A tryptophan lies among the hydrophobic strand residues that form this site on proteasome assembly chaperone 4 from Tremella mesenterica. A 71-residue minibinder meets it with a helix, strands and loops. All structures and binding outcomes here are computed, and none has been checked by experiment.

Target: MDDILQPQITTHHTYFPSPLPGAPSFSANLTRLKDTYFLWLGSGPPSSVANGSLENEQGEEGHTSEKKLAGEWAVAMPAIGSMPITSTALYRSTGESEPIAQRLARKFPGNQIHVSLSLAPSGSLQDPLASKALMLVEKRVAEWISNLGI

Starting binder: DNYVARLLKRLFDNFGVDITEVEMEKEKTDDPNVEIFRFYFTEDGEKVTITVTAIDDGDGGFRLFFLVERN

Backbone model:
Amino acid sequence: MDDILQPQITTHHTYFPSPLPGAPSFSANLTRLKDTYFLWLGSGPPSSVANGSLENEQGEEGHTSEKKLAGEWAVAMPAIGSMPITSTALYRSTGESEPIAQRLARKFPGNQIHVSLSLAPSGSLQDPLASKALMLVEKRVAEWISNLGI
Amino acid sequence: DNYVARLLKRLFDNFGVDITEVEMEKEKTDDPNVEIFRFYFTEDGEKVTITVTAIDDGDGGFRLFFLVERN
Repeated sequence: MDDILQPQITTHHTYFPSPLPGAPSFSANLTRLKDTYFLWLGSGPPSSVANGSLENEQGEEGHTSEKKLAGEWAVAMPAIGSMPITSTALYRSTGESEPIAQRLARKFPGNQIHVSLSLAPSGSLQDPLASKALMLVEKRVAEWISNLGI
Repeated sequence: DNYVARLLKRLFDNFGVDITEVEMEKEKTDDPNVEIFRFYFTEDGEKVTITVTAIDDGDGGFRLFFLVERN
């Protein structure tokens, strides 16, 4: 009765408080199809508690503040037979989304991985604290995805 | 509008593409399980076409293939 019959598409959301003092926080949204992951990462304000323990604003934070900014979007295709993992930028060719997609495609073989980044308005890749925070959050994103029972 | 079209529009919107500036076309194929979507927009003065081939596997799953062309 409570069996969740196969939704055609599943969506998962989580929040990562700032991984370093003063660094941005992140929200992640994963939409999963058969063999395809659409990962959206949006940055937000530094968490007032680096631990983020009292912050239950999960959900839509990235929707209302960052998603209206032009983001970047890349895809990595899985290795198939003798074809290695390949990747390309679908929207804006800058920065971090394509390397992240490639790394996730290696970690989750057999999957087409889309990565979209929506950094805060001042969240240029030129901000070294934000860039370092993104690297740390990528590891947590990979753990989160693994824990969803891929 | 079928479910795949709505998903794709939501993805474009969520991923920062201004969907009011994006033209979407659905192309029919001879295979009822295969749909082709083309999204047209301009980025930095270049015309961009993203072609999405959606393959319905018939069990609630489907696969998407993306091709980008810049002119």

## Histidine at position 43

Glu43, in the binder's second strand, rests against the target's Tyr91 and hydrogen-bonds to the backbone of its Arg92. Can you tell me whether Glu43 to His improves affinity?

No, predicted affinity drops sharply. The mutant cannot be placed reliably on the target, perhaps because histidine lacks the carboxylate that accepts the hydrogen bond.

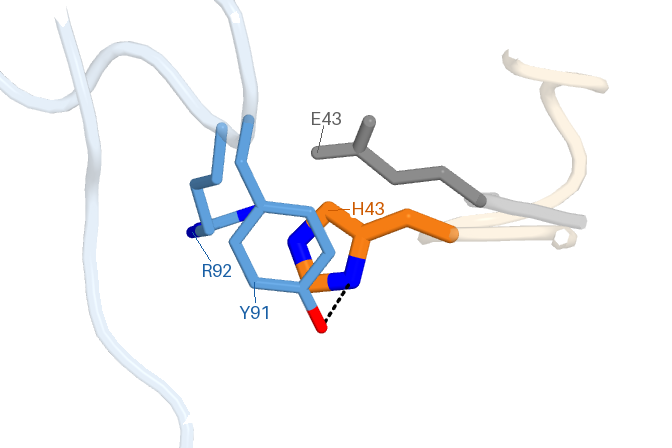
Glu43 to His near the target's Tyr91 and Arg92, with the old side chain gray, the new one orange and target residues blue. These views use one predicted model apiece and draw its polar contacts as dashes; the text goes by what most predictions agree on, which may be fewer bonds.

## Lysine at position 15

The binder's helix sets Phe15 against the target's Phe38, Trp40, Trp73 and Ser116. How does Phe15 to Lys stack up against the best design so far?

Far behind it in predicted binding. No dependable arrangement of the complex emerges. A flexible, charged chain is probably a poor substitute for a ring among aromatic neighbors.

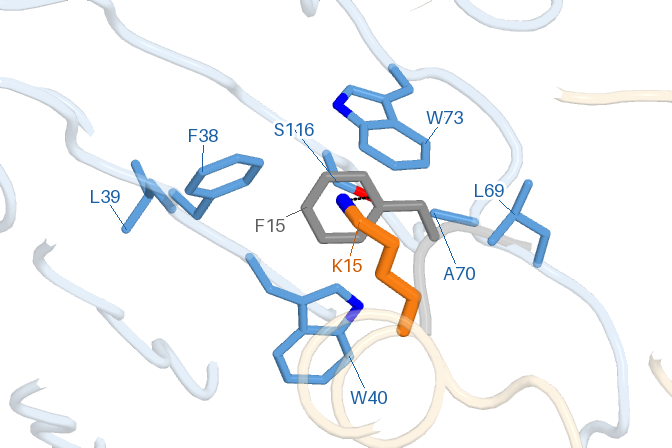
Phe15 to Lys, with the target's Phe38, Trp40, Trp73 and Ser116.

## Methionine at position 70

Arg70, in the binder's fourth strand, hydrogen-bonds to the backbone of the target's Ala89. What is the verdict on Arg70 to Met?

Strongly detrimental, by prediction. Where this mutant sits is uncertain. Methionine is long like arginine, but its side chain cannot donate a hydrogen bond, which may explain the loss.

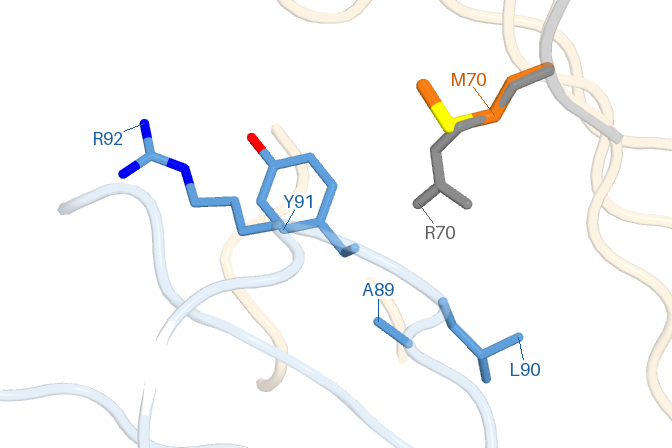
Arg70 to Met, laid onto the earlier design's pose, near the target's Ala89 and Leu90.

## Tryptophan at position 70

The binder still has Arg70 bonded to the target's Ala89. Should we expect Arg70 to Trp to leave binding intact, or change it?

Expect a change for the worse, again without a trustworthy placement. Tryptophan has a hydrogen-bond donor, but its rigid ring probably cannot present it as arginine does.

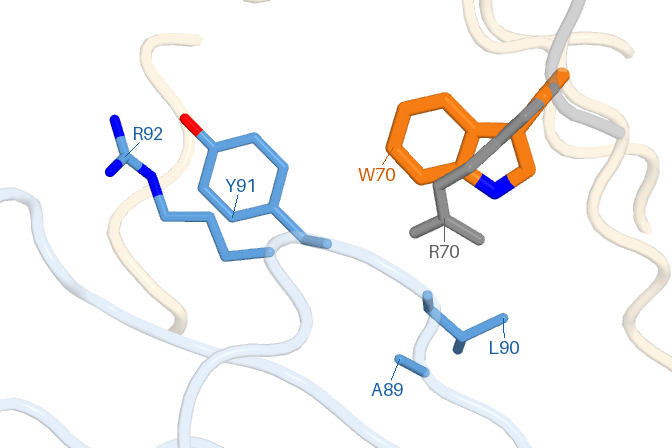
Arg70 to Trp beside the target's Ala89 to Arg92 stretch.

## Methionine at position 14

Asn14, on the binder's helix, only grazes the target's Trp40. Does Asn14 to Met improve affinity?

Yes, predicted affinity improves greatly, and this mutant becomes the best design so far. Met14 lies against the target's Asn29 and Trp40, and its backbone hydrogen-bonds to Trp40. The binder's Phe15 also gains contact with the target's Leu39, and the binder's Phe62 with the target's Pro7. A longer, nonpolar chain likely covers the tryptophan ring better than a short amide.

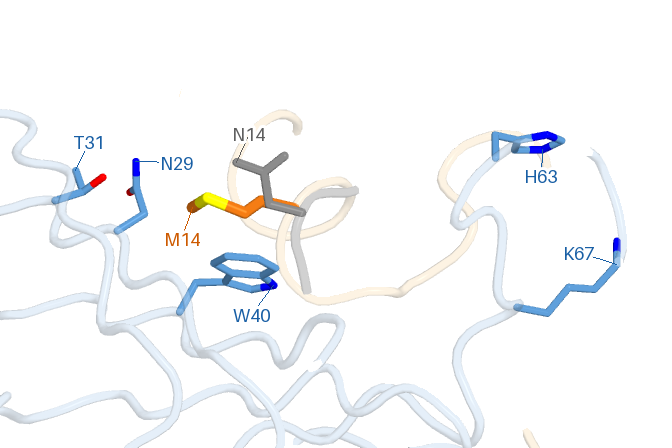
Asn14 to Met, with the target's Asn29, Thr31 and Trp40.

## Histidine at position 64

Leu64, in the binder's fourth strand, touches the target's Leu33 and Phe38, while its backbone hydrogen-bonds to the target's Gln112. How does Leu64 to His compare with the best design so far?

It falls far behind in modelled binding and finds no convincing position on the target. A flat, polar ring may fit badly in this greasy spot.

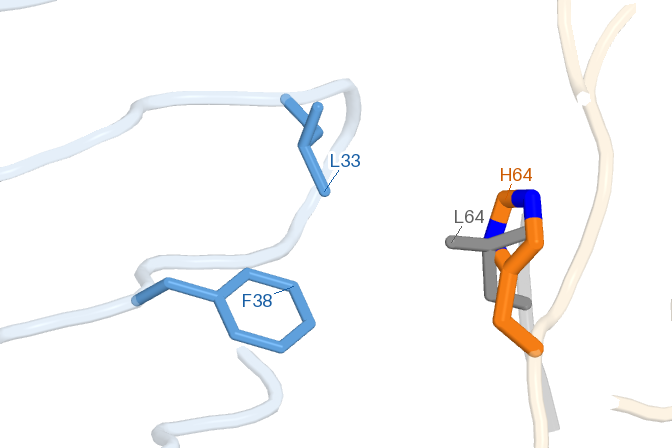
Leu64 to His beside the target's Leu33 and Phe38.

## Glutamate at position 57

Asp57, in a binder loop, makes only slight contact with the target's Lys34 in the best design so far. Your verdict on Asp57 to Glu?

Neutral in the prediction, so Asp57 stays. Glu57 forms a salt bridge with Lys34, and the binder's Arg63 forms another with the target's Asp35. Exposed charge pairs often add little, possibly because water already satisfies both partners.

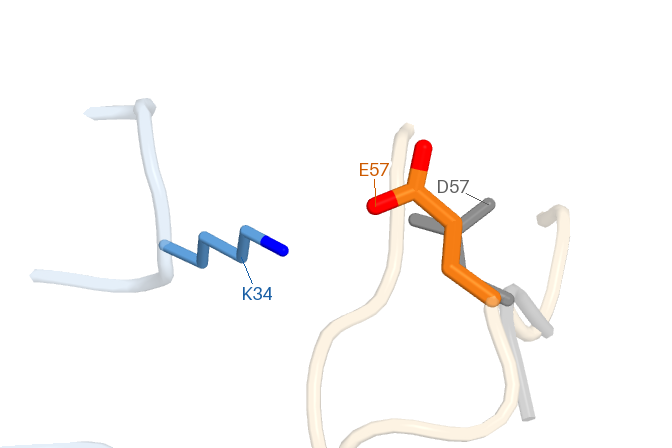
Asp57 to Glu near the target's Lys34.

## Asparagine at position 61

Gly61, also in a binder loop, scarcely meets the target's Lys34. Will Gly61 to Asn preserve binding, or change it?

It changes predicted binding for the better, and Asn61 joins Met14 in the best design so far. The new side chain settles against Lys34, although the binder's Asp59 loses its salt bridge to that lysine. Asparagine may help by adding contact surface while tolerating the backbone shapes that glycine often adopts.

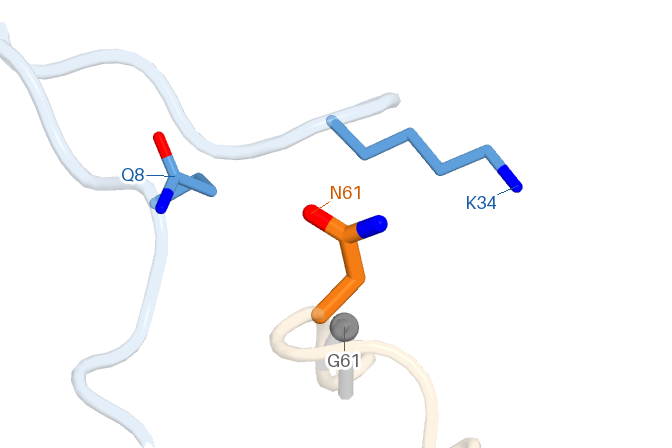
Gly61 to Asn, with the target's Gln8 and Lys34.

## Asparagine at position 14

The binder's Met14 lies against the target's Asn29 and Trp40. Would Met14 to Asn, restoring the starting residue, raise affinity?

No, computed affinity falls steeply, and Met14 stays. Asparagine once more just brushes Trp40. This reversal supports the idea that methionine's nonpolar reach matters, even with the binder's Asn61 present.

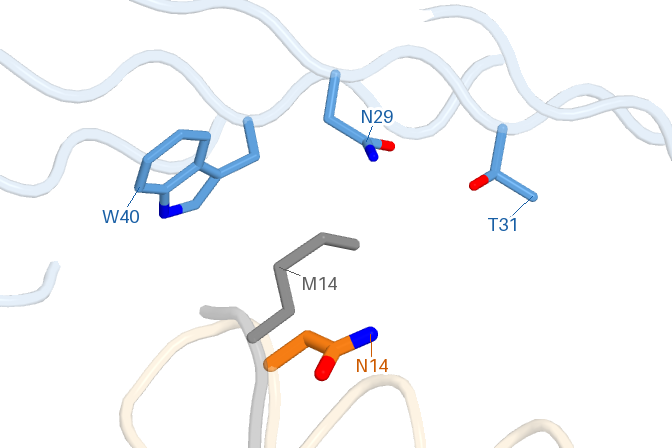
Met14 to Asn near the target's Asn29, Thr31 and Trp40.

## Tyrosine at position 62

Phe62, in the binder's fourth strand, nestles against the target's Pro7, Ile9 and Leu33. Where does Phe62 to Tyr stand against the best design so far?

Behind it in predicted binding. Tyr62 makes only faint contact with the target's Leu33 and Lys34. The added hydroxyl probably keeps the ring from settling into this nonpolar patch.

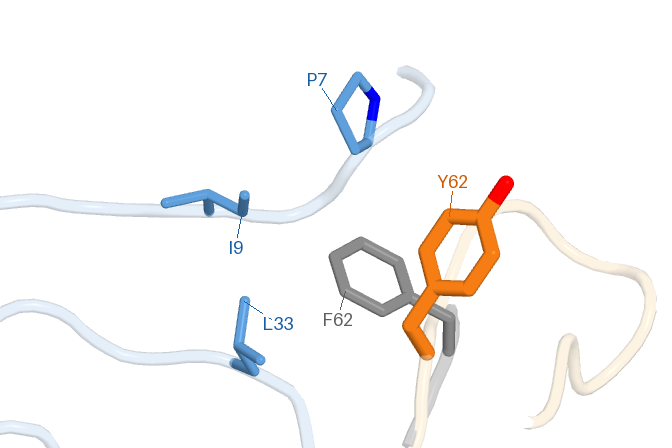
Phe62 to Tyr, with the target's Pro7, Ile9 and Leu33.

## Leucine at position 15

The binder's Phe15 now contacts the target's Phe38, Leu39, Trp40, Trp73 and Ser116. What is the verdict on Phe15 to Leu?

Very detrimental to modelled binding. Leu15 keeps only Trp73 and Ser116. The backbone of the binder's Met14 gains a hydrogen bond to the target's Trp40, but the binder's Ile50 loses the target's Leu90. Since lysine also fares badly, this position seems to need a broad ring, beyond mere hydrophobicity.

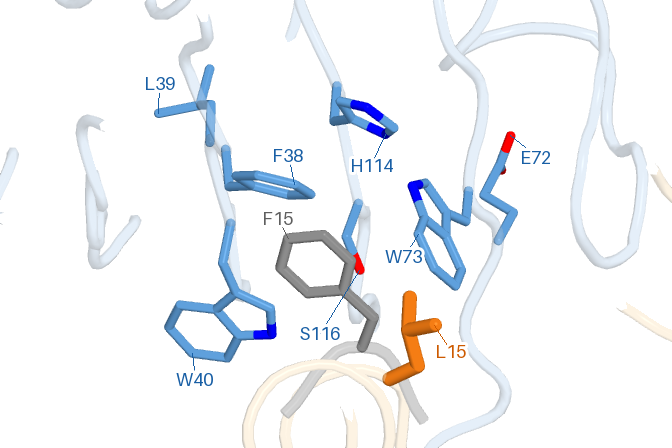
Phe15 to Leu among the target's Phe38, Leu39, Trp40, Trp73 and Ser116.

## Phenylalanine at position 43

The binder's Glu43 leans on the target's Tyr91 and Arg92 and bonds to the Arg92 backbone. Should we expect Glu43 to Phe to leave binding as it is?

No, expect it to become much worse. Phe43 touches both target residues but makes no hydrogen bond, suggesting that contact alone cannot replace the carboxylate.

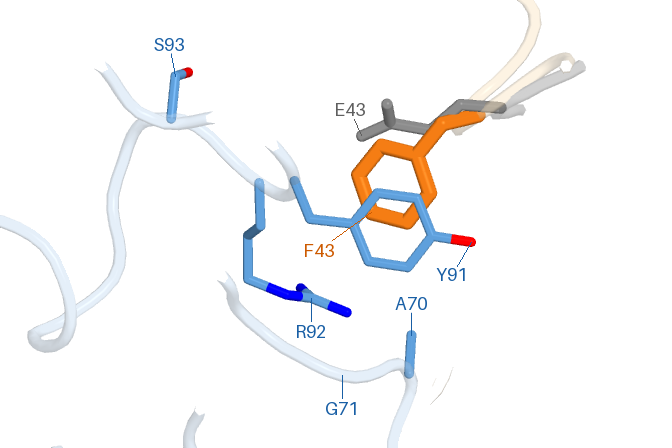
Glu43 to Phe, with the target's Tyr91, Arg92 and Ser93.

## Valine at position 70

In the best design so far, the binder's Arg70 hydrogen-bonds to the backbones of the target's Ala89 and Leu90. Does Arg70 to Val strengthen binding?

No, predicted affinity drops. Val70 has no lasting contact with the target. Like the methionine and tryptophan mutants, it points to a need for a long, flexible donor, though the contacts do not explain why methionine costs most.

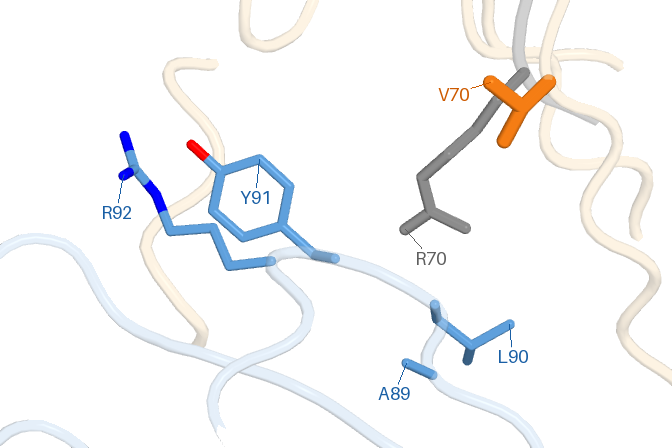
Arg70 to Val near the target's Ala89 and Leu90.

## Leucine at position 43

The binder's Glu43 still touches the target's Tyr91 and bonds to the backbone of its Arg92. How does Glu43 to Leu stack up against the best design so far?

It trails far behind in computed binding. Leu43 retains only Tyr91. The binder's Ile50 also loses the target's Leu90, and the binder's Arg70 loses its bond to the target's Ala89. As with histidine and phenylalanine, the missing carboxylate is the likely cause.

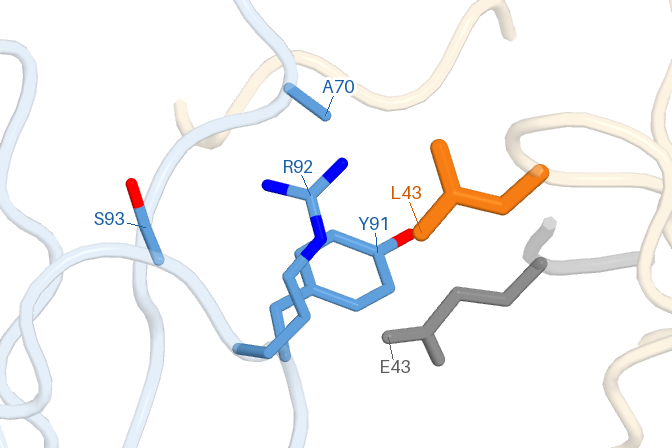
Glu43 to Leu beside the target's Tyr91 and Arg92.

## Tyrosine at position 64

The binder's Leu64 touches the target's Leu33, and its backbone bonds to the target's Gln112. And the verdict on Leu64 to Tyr?

Severely detrimental, as predicted here, although Tyr64 keeps both interactions. The binder's Leu7, Phe15 and Asp59 even gain interactions with the target's Ile9, Ser116 and Lys34, respectively, while the binder's Phe62 loses Leu33. These shifts hardly explain so large a loss. As with histidine, a polar ring may suit the space poorly.

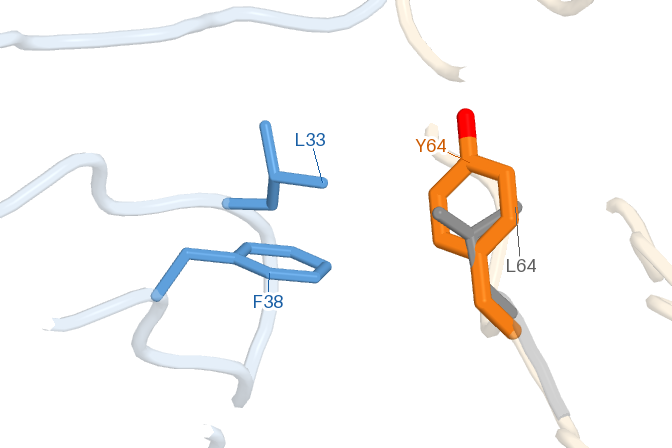
Leu64 to Tyr, with the target's Leu33 and Phe38.

## Leucine at position 12

Phe12, on the binder's helix, rests on the target's Trp73. Should Phe12 to Leu leave binding intact, or alter it?

It alters predicted binding for the worse. Leu12 still touches Trp73, but the binder's Ile50 loses contact with the target's Leu90. The larger ring may both cover the tryptophan better and support neighboring binder side chains.

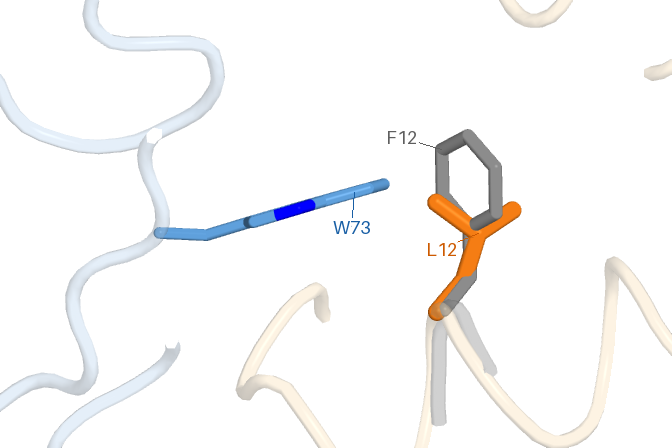
Phe12 to Leu beside the target's Trp73.

## Arginine at position 16

Gly16, in the loop after the binder's helix, lightly brushes the target's Tyr91. Can you tell me whether Gly16 to Arg improves affinity?

No, modelled affinity declines. Arg16 reaches Tyr91, but the binder's Val17 loses that tyrosine and the binder's Phe15 loses the target's Leu39. Glycine may permit a turn that positions both neighbors.

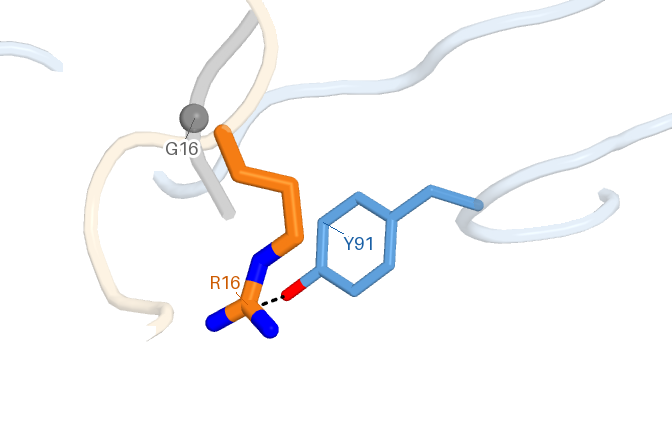
Gly16 to Arg near the target's Tyr91.

## Phenylalanine at position 11

Leu11, on the binder's helix, sits against the target's Phe38. How does Leu11 to Phe measure up to the best design so far?

Roughly level in predicted binding, so Leu11 stays. Phe11 keeps Phe38 and adds the target's Thr31, while the binder's Phe15 loses the target's Leu39. The gain and loss may simply cancel.

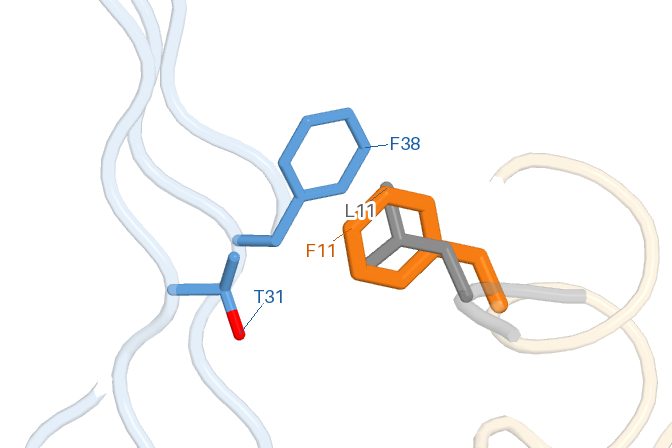
Leu11 to Phe, with the target's Thr31 and Phe38.

## Valine at position 7

Leu7, on the binder's helix, skims the target's Ile9, Thr31 and Leu33. What is the verdict on Leu7 to Val?

Detrimental to predicted binding. Val7 makes firmer contact with Ile9, so the contacts offer no clear explanation. Valine's lower preference for helices could contribute.

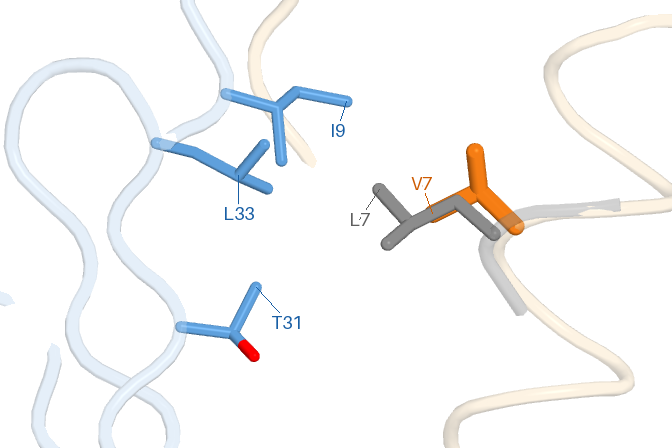
Leu7 to Val near the target's Ile9, Thr31 and Leu33.

## What this target wants

The best design overall carries Asn14 to Met and Gly61 to Asn. It has a confidently modelled interface and is predicted to bind far better than the starting design.

Final binder: DNYVARLLKRLFDMFGVDITEVEMEKEKTDDPNVEIFRFYFTEDGEKVTITVTAIDDGDGNFRLFFLVERN

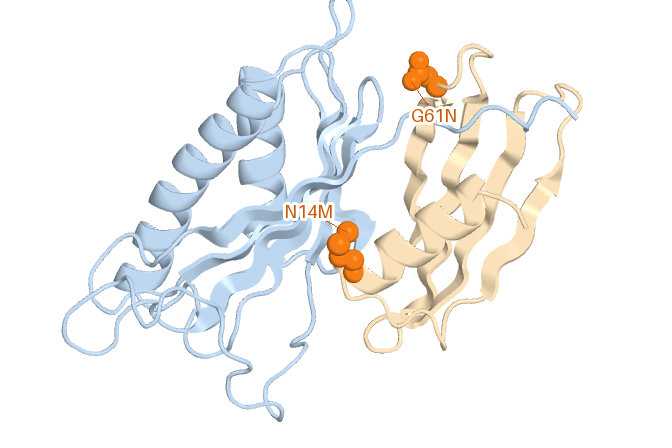
The final complex, with the target pale blue, the binder pale orange and the mutated side chains as orange spheres.

The predictions favor nonpolar cover for the target's Phe38, Trp40 and Trp73, supplied by phenylalanines at binder positions 12 and 15, methionine at 14, and leucine or phenylalanine at 11. Around the target's Leu33, they favor binder Phe62 and Leu64, with Leu7 nearby and Asn61 against the target's Lys34. The binder's Phe66 also contacts the aromatic patch, but is never mutated.

Along the target's backbone from Ala89 to Arg92, the predictions favor hydrogen-bonding partners: an acceptor in binder Glu43 and a long donor in binder Arg70. They argue against replacing that pair, putting polar rings at 62 or 64, shrinking the side chains at 7, 12, 14 or 15, adding charge at 15, or exchanging Gly16 for arginine. Extra salt bridges around the target's Lys34 bring no clear predicted gain.